# Nanobody substitutions against a DUF6966 domain-containing protein

A single tryptophan stood out at the binding site of the target, a DUF6966 domain-containing protein from Alphaproteobacteria. The site combined largely polar helical surfaces with loops bearing hydrophobic side chains. All structures and binding outcomes described here were computed, and none came from an assay.

Target sequence: MLHPDVAELLEALRGLERLLFEQGINTWAARLKQAADNIEKSDAYGLQQFLSMFGGMGSLNDLILSQDGKLPIEENEQLNSLRSKAWSLANNLRREIL

Starting nanobody (VHH): ELQLVESGGGLVQAGGSLTVSCAASGRTGLISQMGWSRQAPGKERELVAVIQRSGQATYADTVKGRFTISRDNAKNTLYLQMNSLKPEDTAMYYCAAWGKGAGRRSYWGQGTQVTVSG

Predicted starting complex, target first:
């Protein structure tokens, strides 16, 4: 049985995965899928996997979507929103479990 | 909370140059990315440039080679140097900031008007 916050985190991670796959950023999408799959199975390692993506230059947090010479506002706002929501939920859950 | 205030807009002749600035105040420590968008009358808002905390910049093709985005992390100030201005660059220019972590992560300023006359 998934805690509501875990379910909300999964929704955000699946949204991020889908967005990044649609933008052709397949390596990040695959990493997000793996972390989400682990979280869905109640494996707390999934939280660690996801939070590790936020370190340093070239991290998930540094990502900007660019397509066909444009910086799509809607997709970058969606990325920012989902990334921030997922981080917040994952960080809170980590503190509660650990 | 984070506050963004743009300045430096004005009237400039085609072919001319202008720099707009954005001062960030408040919870600036959470900012990782900053950027500029613009909206011309009757047009949709478009994002023209984004800069990372590291200084790495990304530009829309419509401004690449003419505009330079920069940031002064010590002053929490964002700049857009606009060269070779064209009448189609006429727009309200908005500063944006994005961050990592909890809470709302997208902020926009109230804008500064740039008008390019031919």
């Amino acid at each position: 049985m998934l805690h509501p916050d875990v379910a909300e985190l999964l929704e955000a991670l699946r949204g991020l995965e889908r967005l990044l796959f649609e933008q052709g950023i397949n390596t990040w999408a695959a990493r997000l899928k793996q972390a989400a799959d682990n979280i869905e199975k109640s494996d707390a390692y999934g939280l660690q996997q996801f939070l590790s993506m936020f370190g340093g230059m070239g991290s998930l947090n540094d990502l900007i979507l660019s397509q066909d010479g444009k910086l799509p506002i809607e997709e970058n706002e969606q990325l920012n929103s989902l990334r921030s929501k997922a981080w917040s939920l994952a960080n809170n859950l980590r503190r509660e479990i650990l | 909370e984070l506050q963004l205030v743009e300045s430096g807009g004005g009237l400039v002749q085609a072919g001319g140059s202008l720099t707009v600035s954005c001062a960030a105040s408040g919870r600036t420590g959470l900012i990782s990315q900053m950027g500029w968008s613009r909206q011309a009358p009757g047009k949709e808002r478009e994002l023209v440039a984004v800069i990372q905390r590291s200084g790495q910049a990304t530009y829309a093709d419509t401004v690449k080679g003419r505009f330079t985005i920069s940031r002064d992390n010590a002053k929490n100030t964002l700049y857009l140097q606009m060269n070779s201005l064209k009448p189609e660059d006429t727009a309200m220019y908005y500063c944006a900031a994005w961050g990592k972590g909890a809470g709302r992560r997208s902020y926009w300023g109230q804008g500064t008007q740039v008008t390019v006359s031919g």

Residues are numbered sequentially along each chain, without an antibody scheme. Each candidate was built on the incumbent, the best design up to that point, and compared with it.

## Q52T + R105S

Binder Gln52, in CDR2, lay against target Asp62 and hydrogen-bonded to its backbone, while Arg105, in CDR3, had no stable contact. The calculation favored the pair, which was carried forward.

Thr52 hydrogen-bonded to target Asp62 and also touched Ile64, and Ser105 met target Ser81. Binder Ser54 and Gln56 joined in around Asp62, although binder Ser106 lost its bond to target Glu77. The compact threonine may have let CDR2 settle closer, but neither substitution was tested alone.

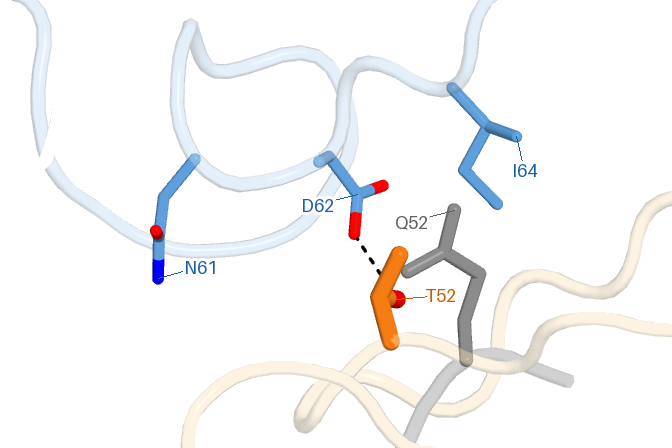
Q52T near target Asn61, Asp62 and Ile64, with the old side chain gray, the new one orange and target residues blue. Only one of the repeated predictions is pictured each time, with dashes for its possible hydrogen bonds; the description keeps to bonds found in a majority of the models.

## S106D

Ser106, in CDR3, now only grazed target Glu77. Predicted affinity was lower with aspartate. The new carboxylate sat close to that of Glu77, so charge repulsion was the likely cause.

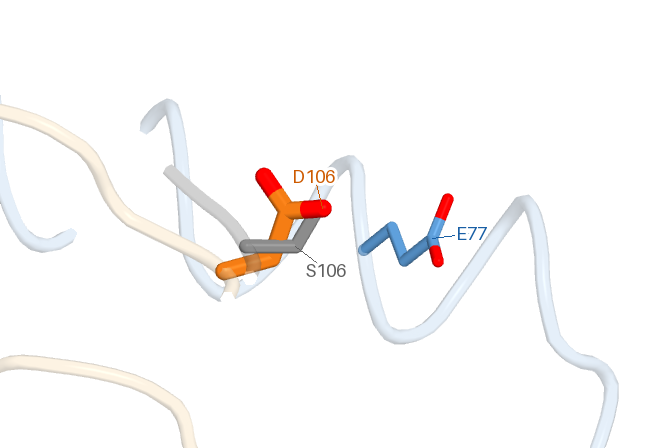
S106D beside target Glu77.

## S105I

Ser105, in CDR3, rested against target Ser81. Isoleucine left predicted affinity about the same and was not kept. It reached target Asn80 as well, but a hydrocarbon side chain probably had little to gain from these polar neighbors.

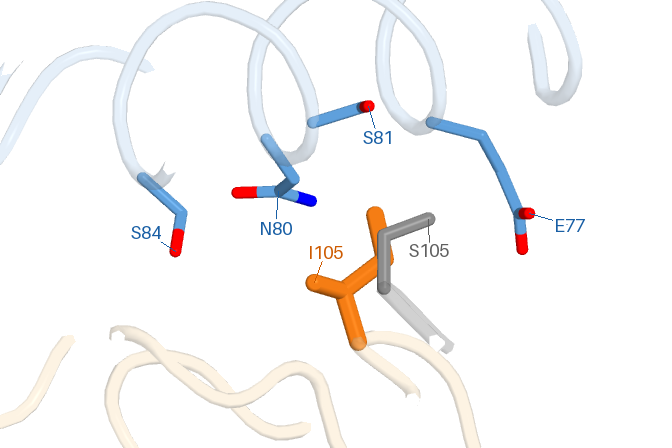
S105I with target Glu77, Asn80, Ser81 and Ser84.

## V50Y + G101T

Val50, in CDR2, contacted target Ile64, and the backbone of Gly101, in CDR3, hydrogen-bonded to target Ser84. The result was a predicted loss.

Tyr50 retained Ile64 and added a bond to target Asn80, but Thr101 held no lasting contact. Binder Gln33 gained a bond to target Asn61 and lost one to the Leu63 backbone. The lost backbone bonds may have outweighed the additions.

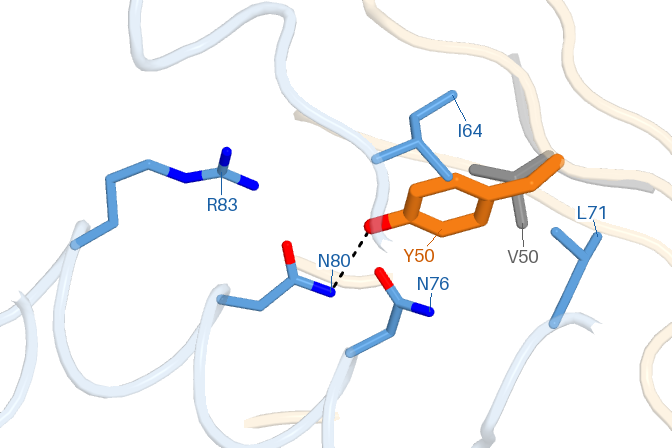
V50Y among target Ile64, Leu71, Asn76, Asn80 and Arg83.

## S54D + T58P

In CDR2, Ser54 hydrogen-bonded to target Asp62, and Thr58 lay on target Ile64 and Leu71. The calculation showed no clear preference, so the incumbent stayed.

Pro58 preserved both hydrophobic contacts, whereas Asp54 replaced a hydrogen bond with a like charge near Asp62. Gains elsewhere, including a bond from binder Trp98 to target Glu77, may have offset that cost.

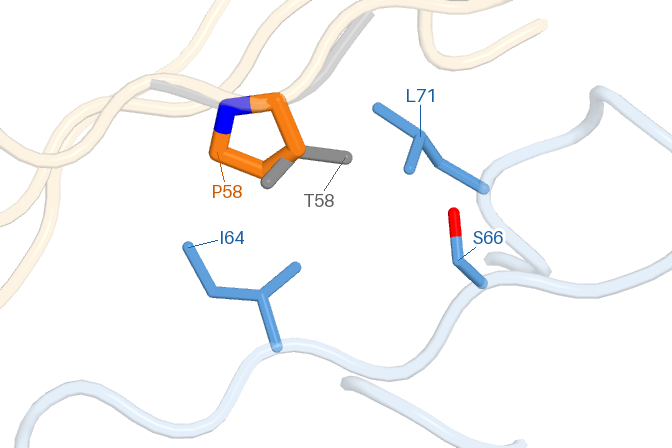
T58P with target Ile64, Ser66 and Leu71.

## T52R + W98S

Binder Thr52 engaged target Asp62 and Ile64, while Trp98, in CDR3, leaned on target Asn80. This candidate was strongly disfavored by the calculation.

The nanobody could no longer be placed reliably on the target. Arginine may have been too long for the space despite its complementary charge, or serine may have removed needed packing surface.

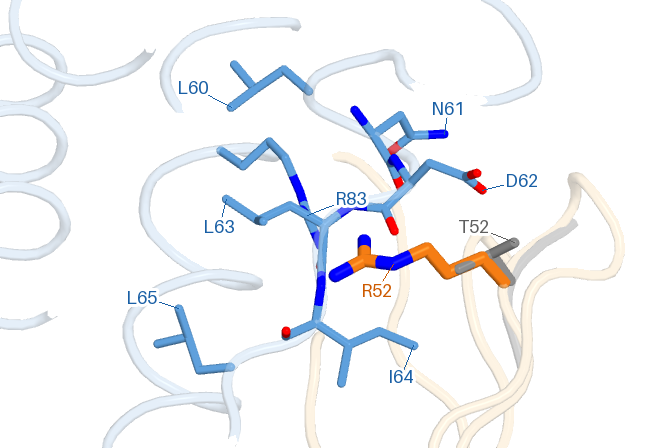
T52R overlaid on the earlier design's pose, near target Asn61, Asp62, Ile64 and Arg83.

## W98Y

Here binder Trp98, the partner of target Asn80, was replaced alone. Predicted affinity was essentially unchanged, and tryptophan was retained. Tyr98 also lay against Asn80, suggesting that either aromatic ring could supply the contact.

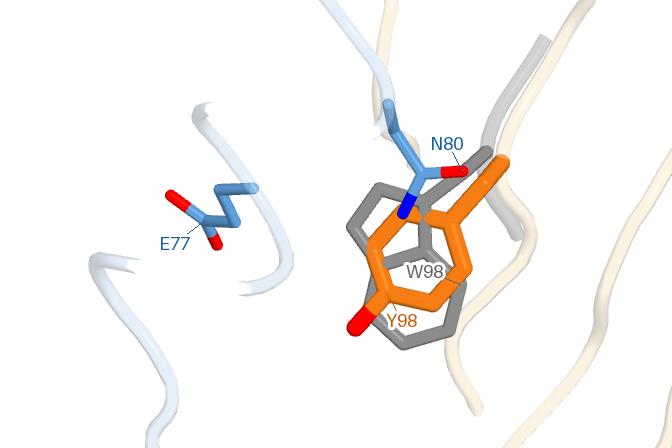
W98Y beside target Glu77 and Asn80.

## T58M + G101E

Binder Thr58 touched target Ile64 and Leu71, and binder Gly101 bonded through its backbone to target Ser84. A large predicted loss followed.

Met58 kept both hydrophobic partners, but Glu101 made no consistent contact. That pointed toward position 101, although one lost bond did not fully explain so large an effect.

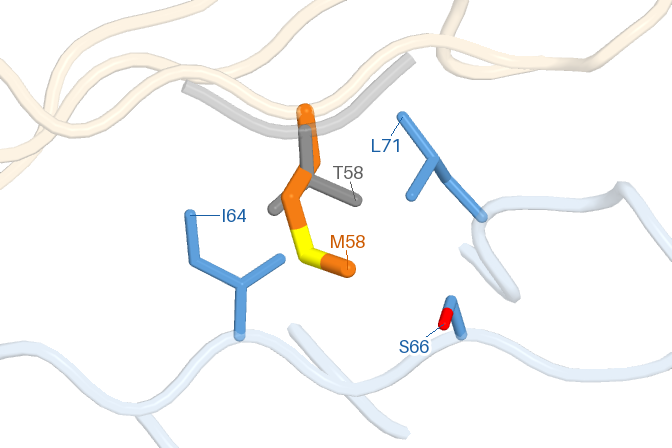
T58M with target Ile64, Ser66 and Leu71.

## T52N + G101L

This candidate altered binder Thr52, seated on target Asp62 and Ile64, and binder Gly101, bonded to target Ser84. The calculation disfavored it.

Asn52 kept threonine's contacts and added a bond to the Asp62 backbone, and binder Lys100 reached target Phe54 and Trp87. Leu101, however, lost the Ser84 bond and only skimmed target Trp87 and Ser88. A side chain there may have disturbed a loop shape that glycine allowed.

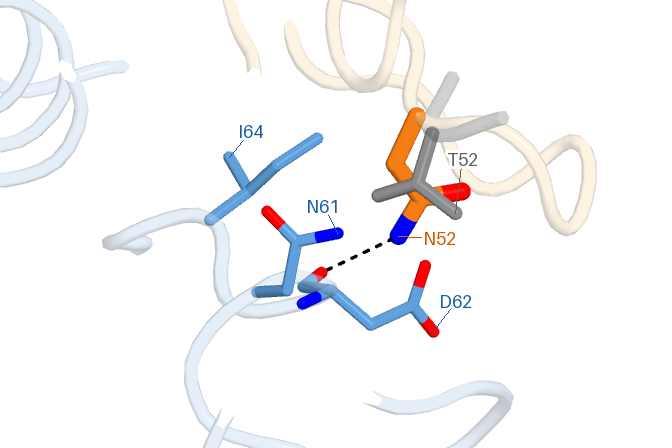
T52N near target Asn61, Asp62 and Ile64.

## W98N + K100N

Within CDR3, Trp98 contacted target Asn80, and Lys100 brushed target Ser84. Predicted affinity was far lower with two asparagines, and no dependable binding geometry emerged. Removal of the aromatic ring was a plausible cause, though a contribution from K100N could not be excluded.

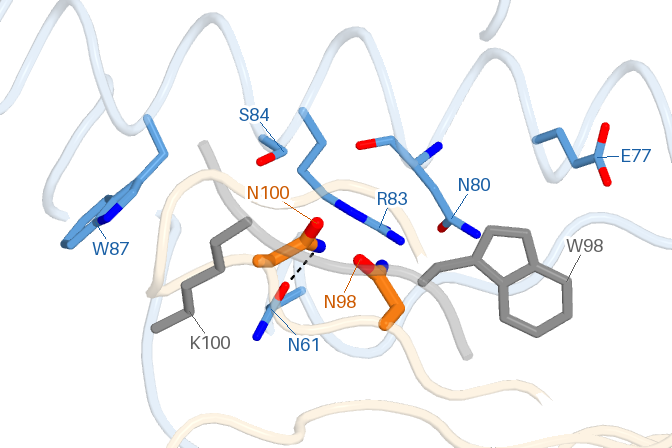
W98N + K100N with target Glu77, Asn80, Ser84 and Trp87.

## Q33D + W98S

Gln33, in CDR1, hydrogen-bonded to the backbone of target Asn61 and Leu63, while binder Trp98 rested on target Asn80. The predicted loss was large, and the position of the nanobody became uncertain.

Unlike glutamine, aspartate cannot donate side-chain hydrogen bonds to backbone carbonyls, so this candidate may have lost two anchors at once.

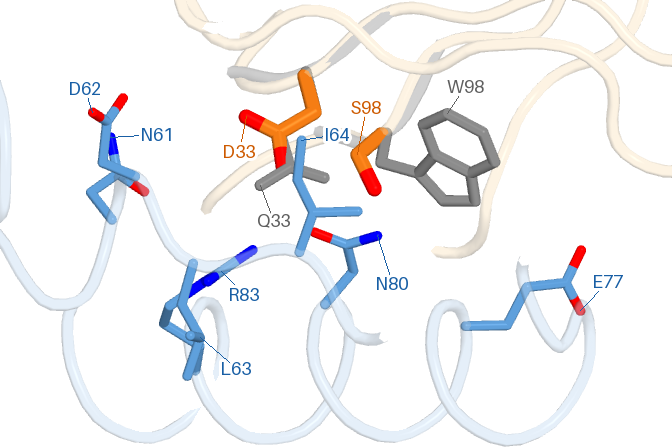
Q33D + W98S overlaid on the earlier design's pose, near target Asn61, Asp62, Leu63 and Asn80.

## K100L

Lys100, in CDR3, made only marginal contact with target Ser84. Leucine produced a predicted gain and entered the incumbent.

Leu100 nestled against target Phe54 and Trp87, while binder Trp98 and Ser106 both gained hydrogen bonds to target Glu77. A branched, nonpolar side chain probably suited the two aromatic rings better than a flexible, charged one, and may have steadied the rest of the loop.

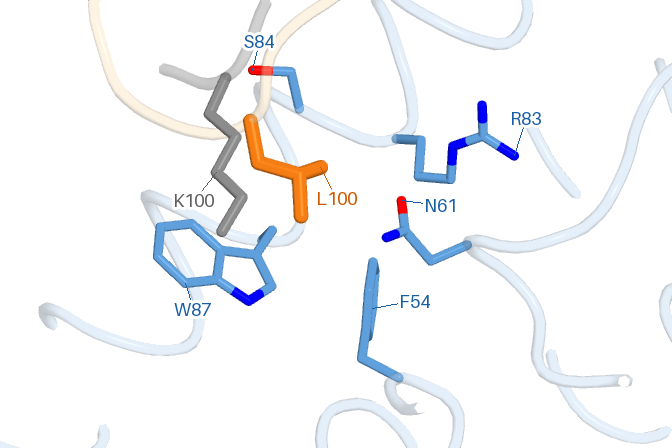
K100L among target Phe54, Arg83, Ser84 and Trp87.

## Q56R + A102P

Gln56, in CDR2, touched target Asp62 and bonded to its backbone, and the backbone of Ala102, in CDR3, bonded to target Ser88. Predicted affinity was higher, and both substitutions were kept.

Arg56 reproduced glutamine's contacts, Pro102 scarcely reached Ser88, and binder Ser32 lost a bond to target Asn61. The contacts therefore did not explain the gain. Positive charge near Asp62 or a stiffer CDR3 might have contributed.

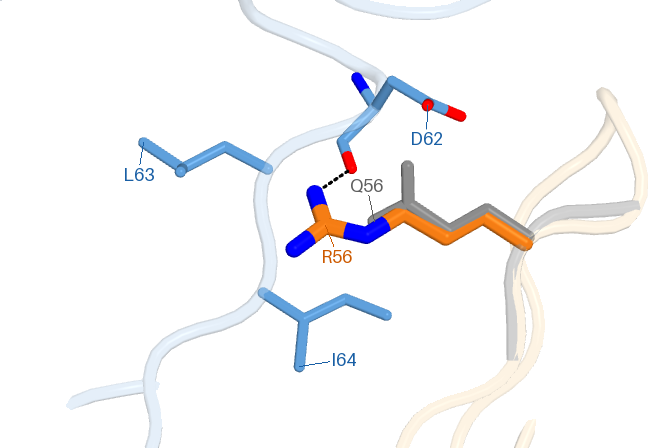
Q56R beside target Asp62, Leu63 and Ile64.

## R56W + Y59W

In CDR2, Arg56 bonded to the backbone of target Asp62, and Tyr59 lay just within reach of target Leu71. The two tryptophans were disfavored by the calculation.

Trp56 made only glancing contact with target Asp62 and Ile64, and Trp59 engaged Leu71 no better than tyrosine had. The lost bond and charge at position 56 probably outweighed a restored bond from binder Ser32 to target Asn61.

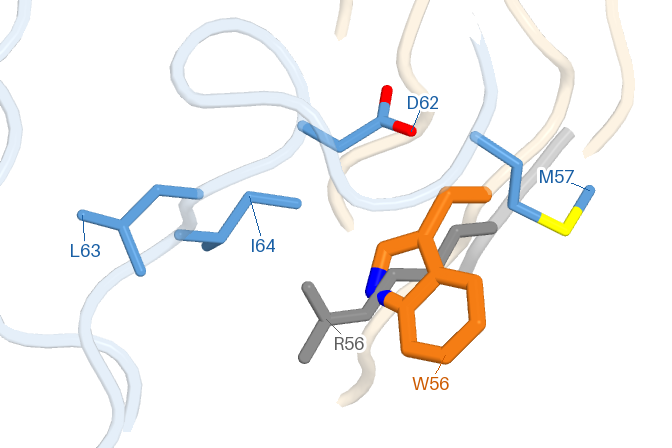
R56W with target Met57, Asp62, Leu63 and Ile64.

## S32N + G99T

Ser32, in CDR1, lightly touched target Asn61, and the backbone of Gly99, in CDR3, bonded to target Ser84. This candidate gave a predicted gain and became the incumbent.

Asn32 lay against Asn61 and hydrogen-bonded to both its side chain and its backbone. Thr99 preserved the Ser84 bond, while binder Ser105 lost contact with target Ser81. The longer reach of the amide was the likelier source of the gain, although it was not isolated.

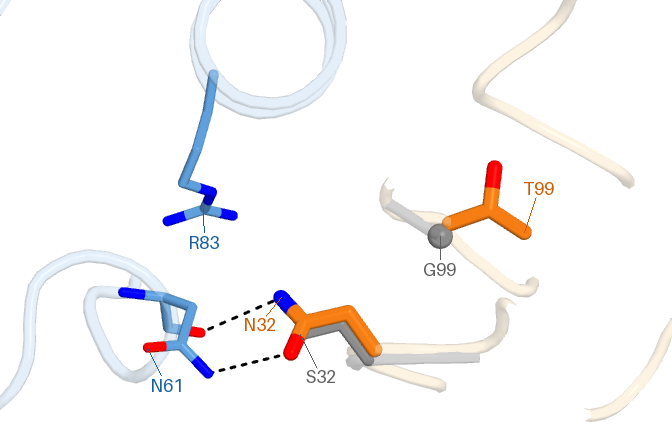
S32N + G99T with target Asn61 and Arg83.

## V50I + G101E

Binder Val50 contacted target Ile64, and the backbone of binder Gly101 now bonded to target Ser84 and Ser88. Predicted affinity fell, and the incumbent stood.

Ile50 additionally reached target Leu71, but Glu101 kept only the Ser84 bond. Binder Thr99 lost its own bond to Ser84, and binder Leu100 lost contact with target Arg83, suggesting that CDR3 fitted the helix less closely.

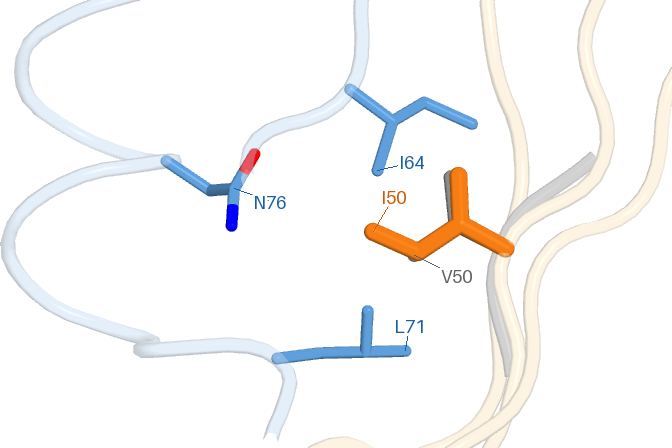
V50I near target Ile64, Leu71 and Asn76.

## S32N + Q52T + Q56R + G99T + K100L + A102P + R105S

The best design combined these substitutions. The calculation strongly favored it over the starting nanobody and modelled its interface with confidence.

Final sequence: ELQLVESGGGLVQAGGSLTVSCAASGRTGLINQMGWSRQAPGKERELVAVITRSGRATYADTVKGRFTISRDNAKNTLYLQMNSLKPEDTAMYYCAAWTLGPGRSSYWGQGTQVTVSG

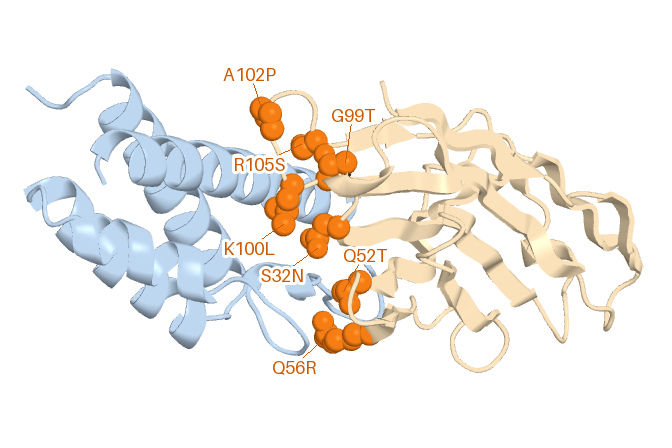
The final complex, with the target pale blue, the binder pale orange and side chains that differ from the start as orange spheres.

Around target Asn61, Asp62 and Leu63, the predictions favored hydrogen-bonding side chains: amides at binder positions 32 and 33, together with Thr52, Ser54 and Arg56. Binder Arg45, Leu47, Val50 and Thr58 covered the hydrophobic patch of target Ile64, Leu71 and Ile73, and binder Asp61 paired backbone to backbone with target Gly69.

In CDR3, the predictions favored an aromatic residue at position 98 against target Asn80, leucine at 100 against target Phe54 and Trp87, and glycine at 101 beside target Ser84 and Ser88. Target Glu77 was met by neutral hydrogen-bond donors, binder Trp98, Ser106 and Trp108.

The predictions argued against an acidic residue at binder position 106. Candidates with a small polar residue at 98 or a side chain at 101 were also consistently disfavored, although those substitutions always came with another.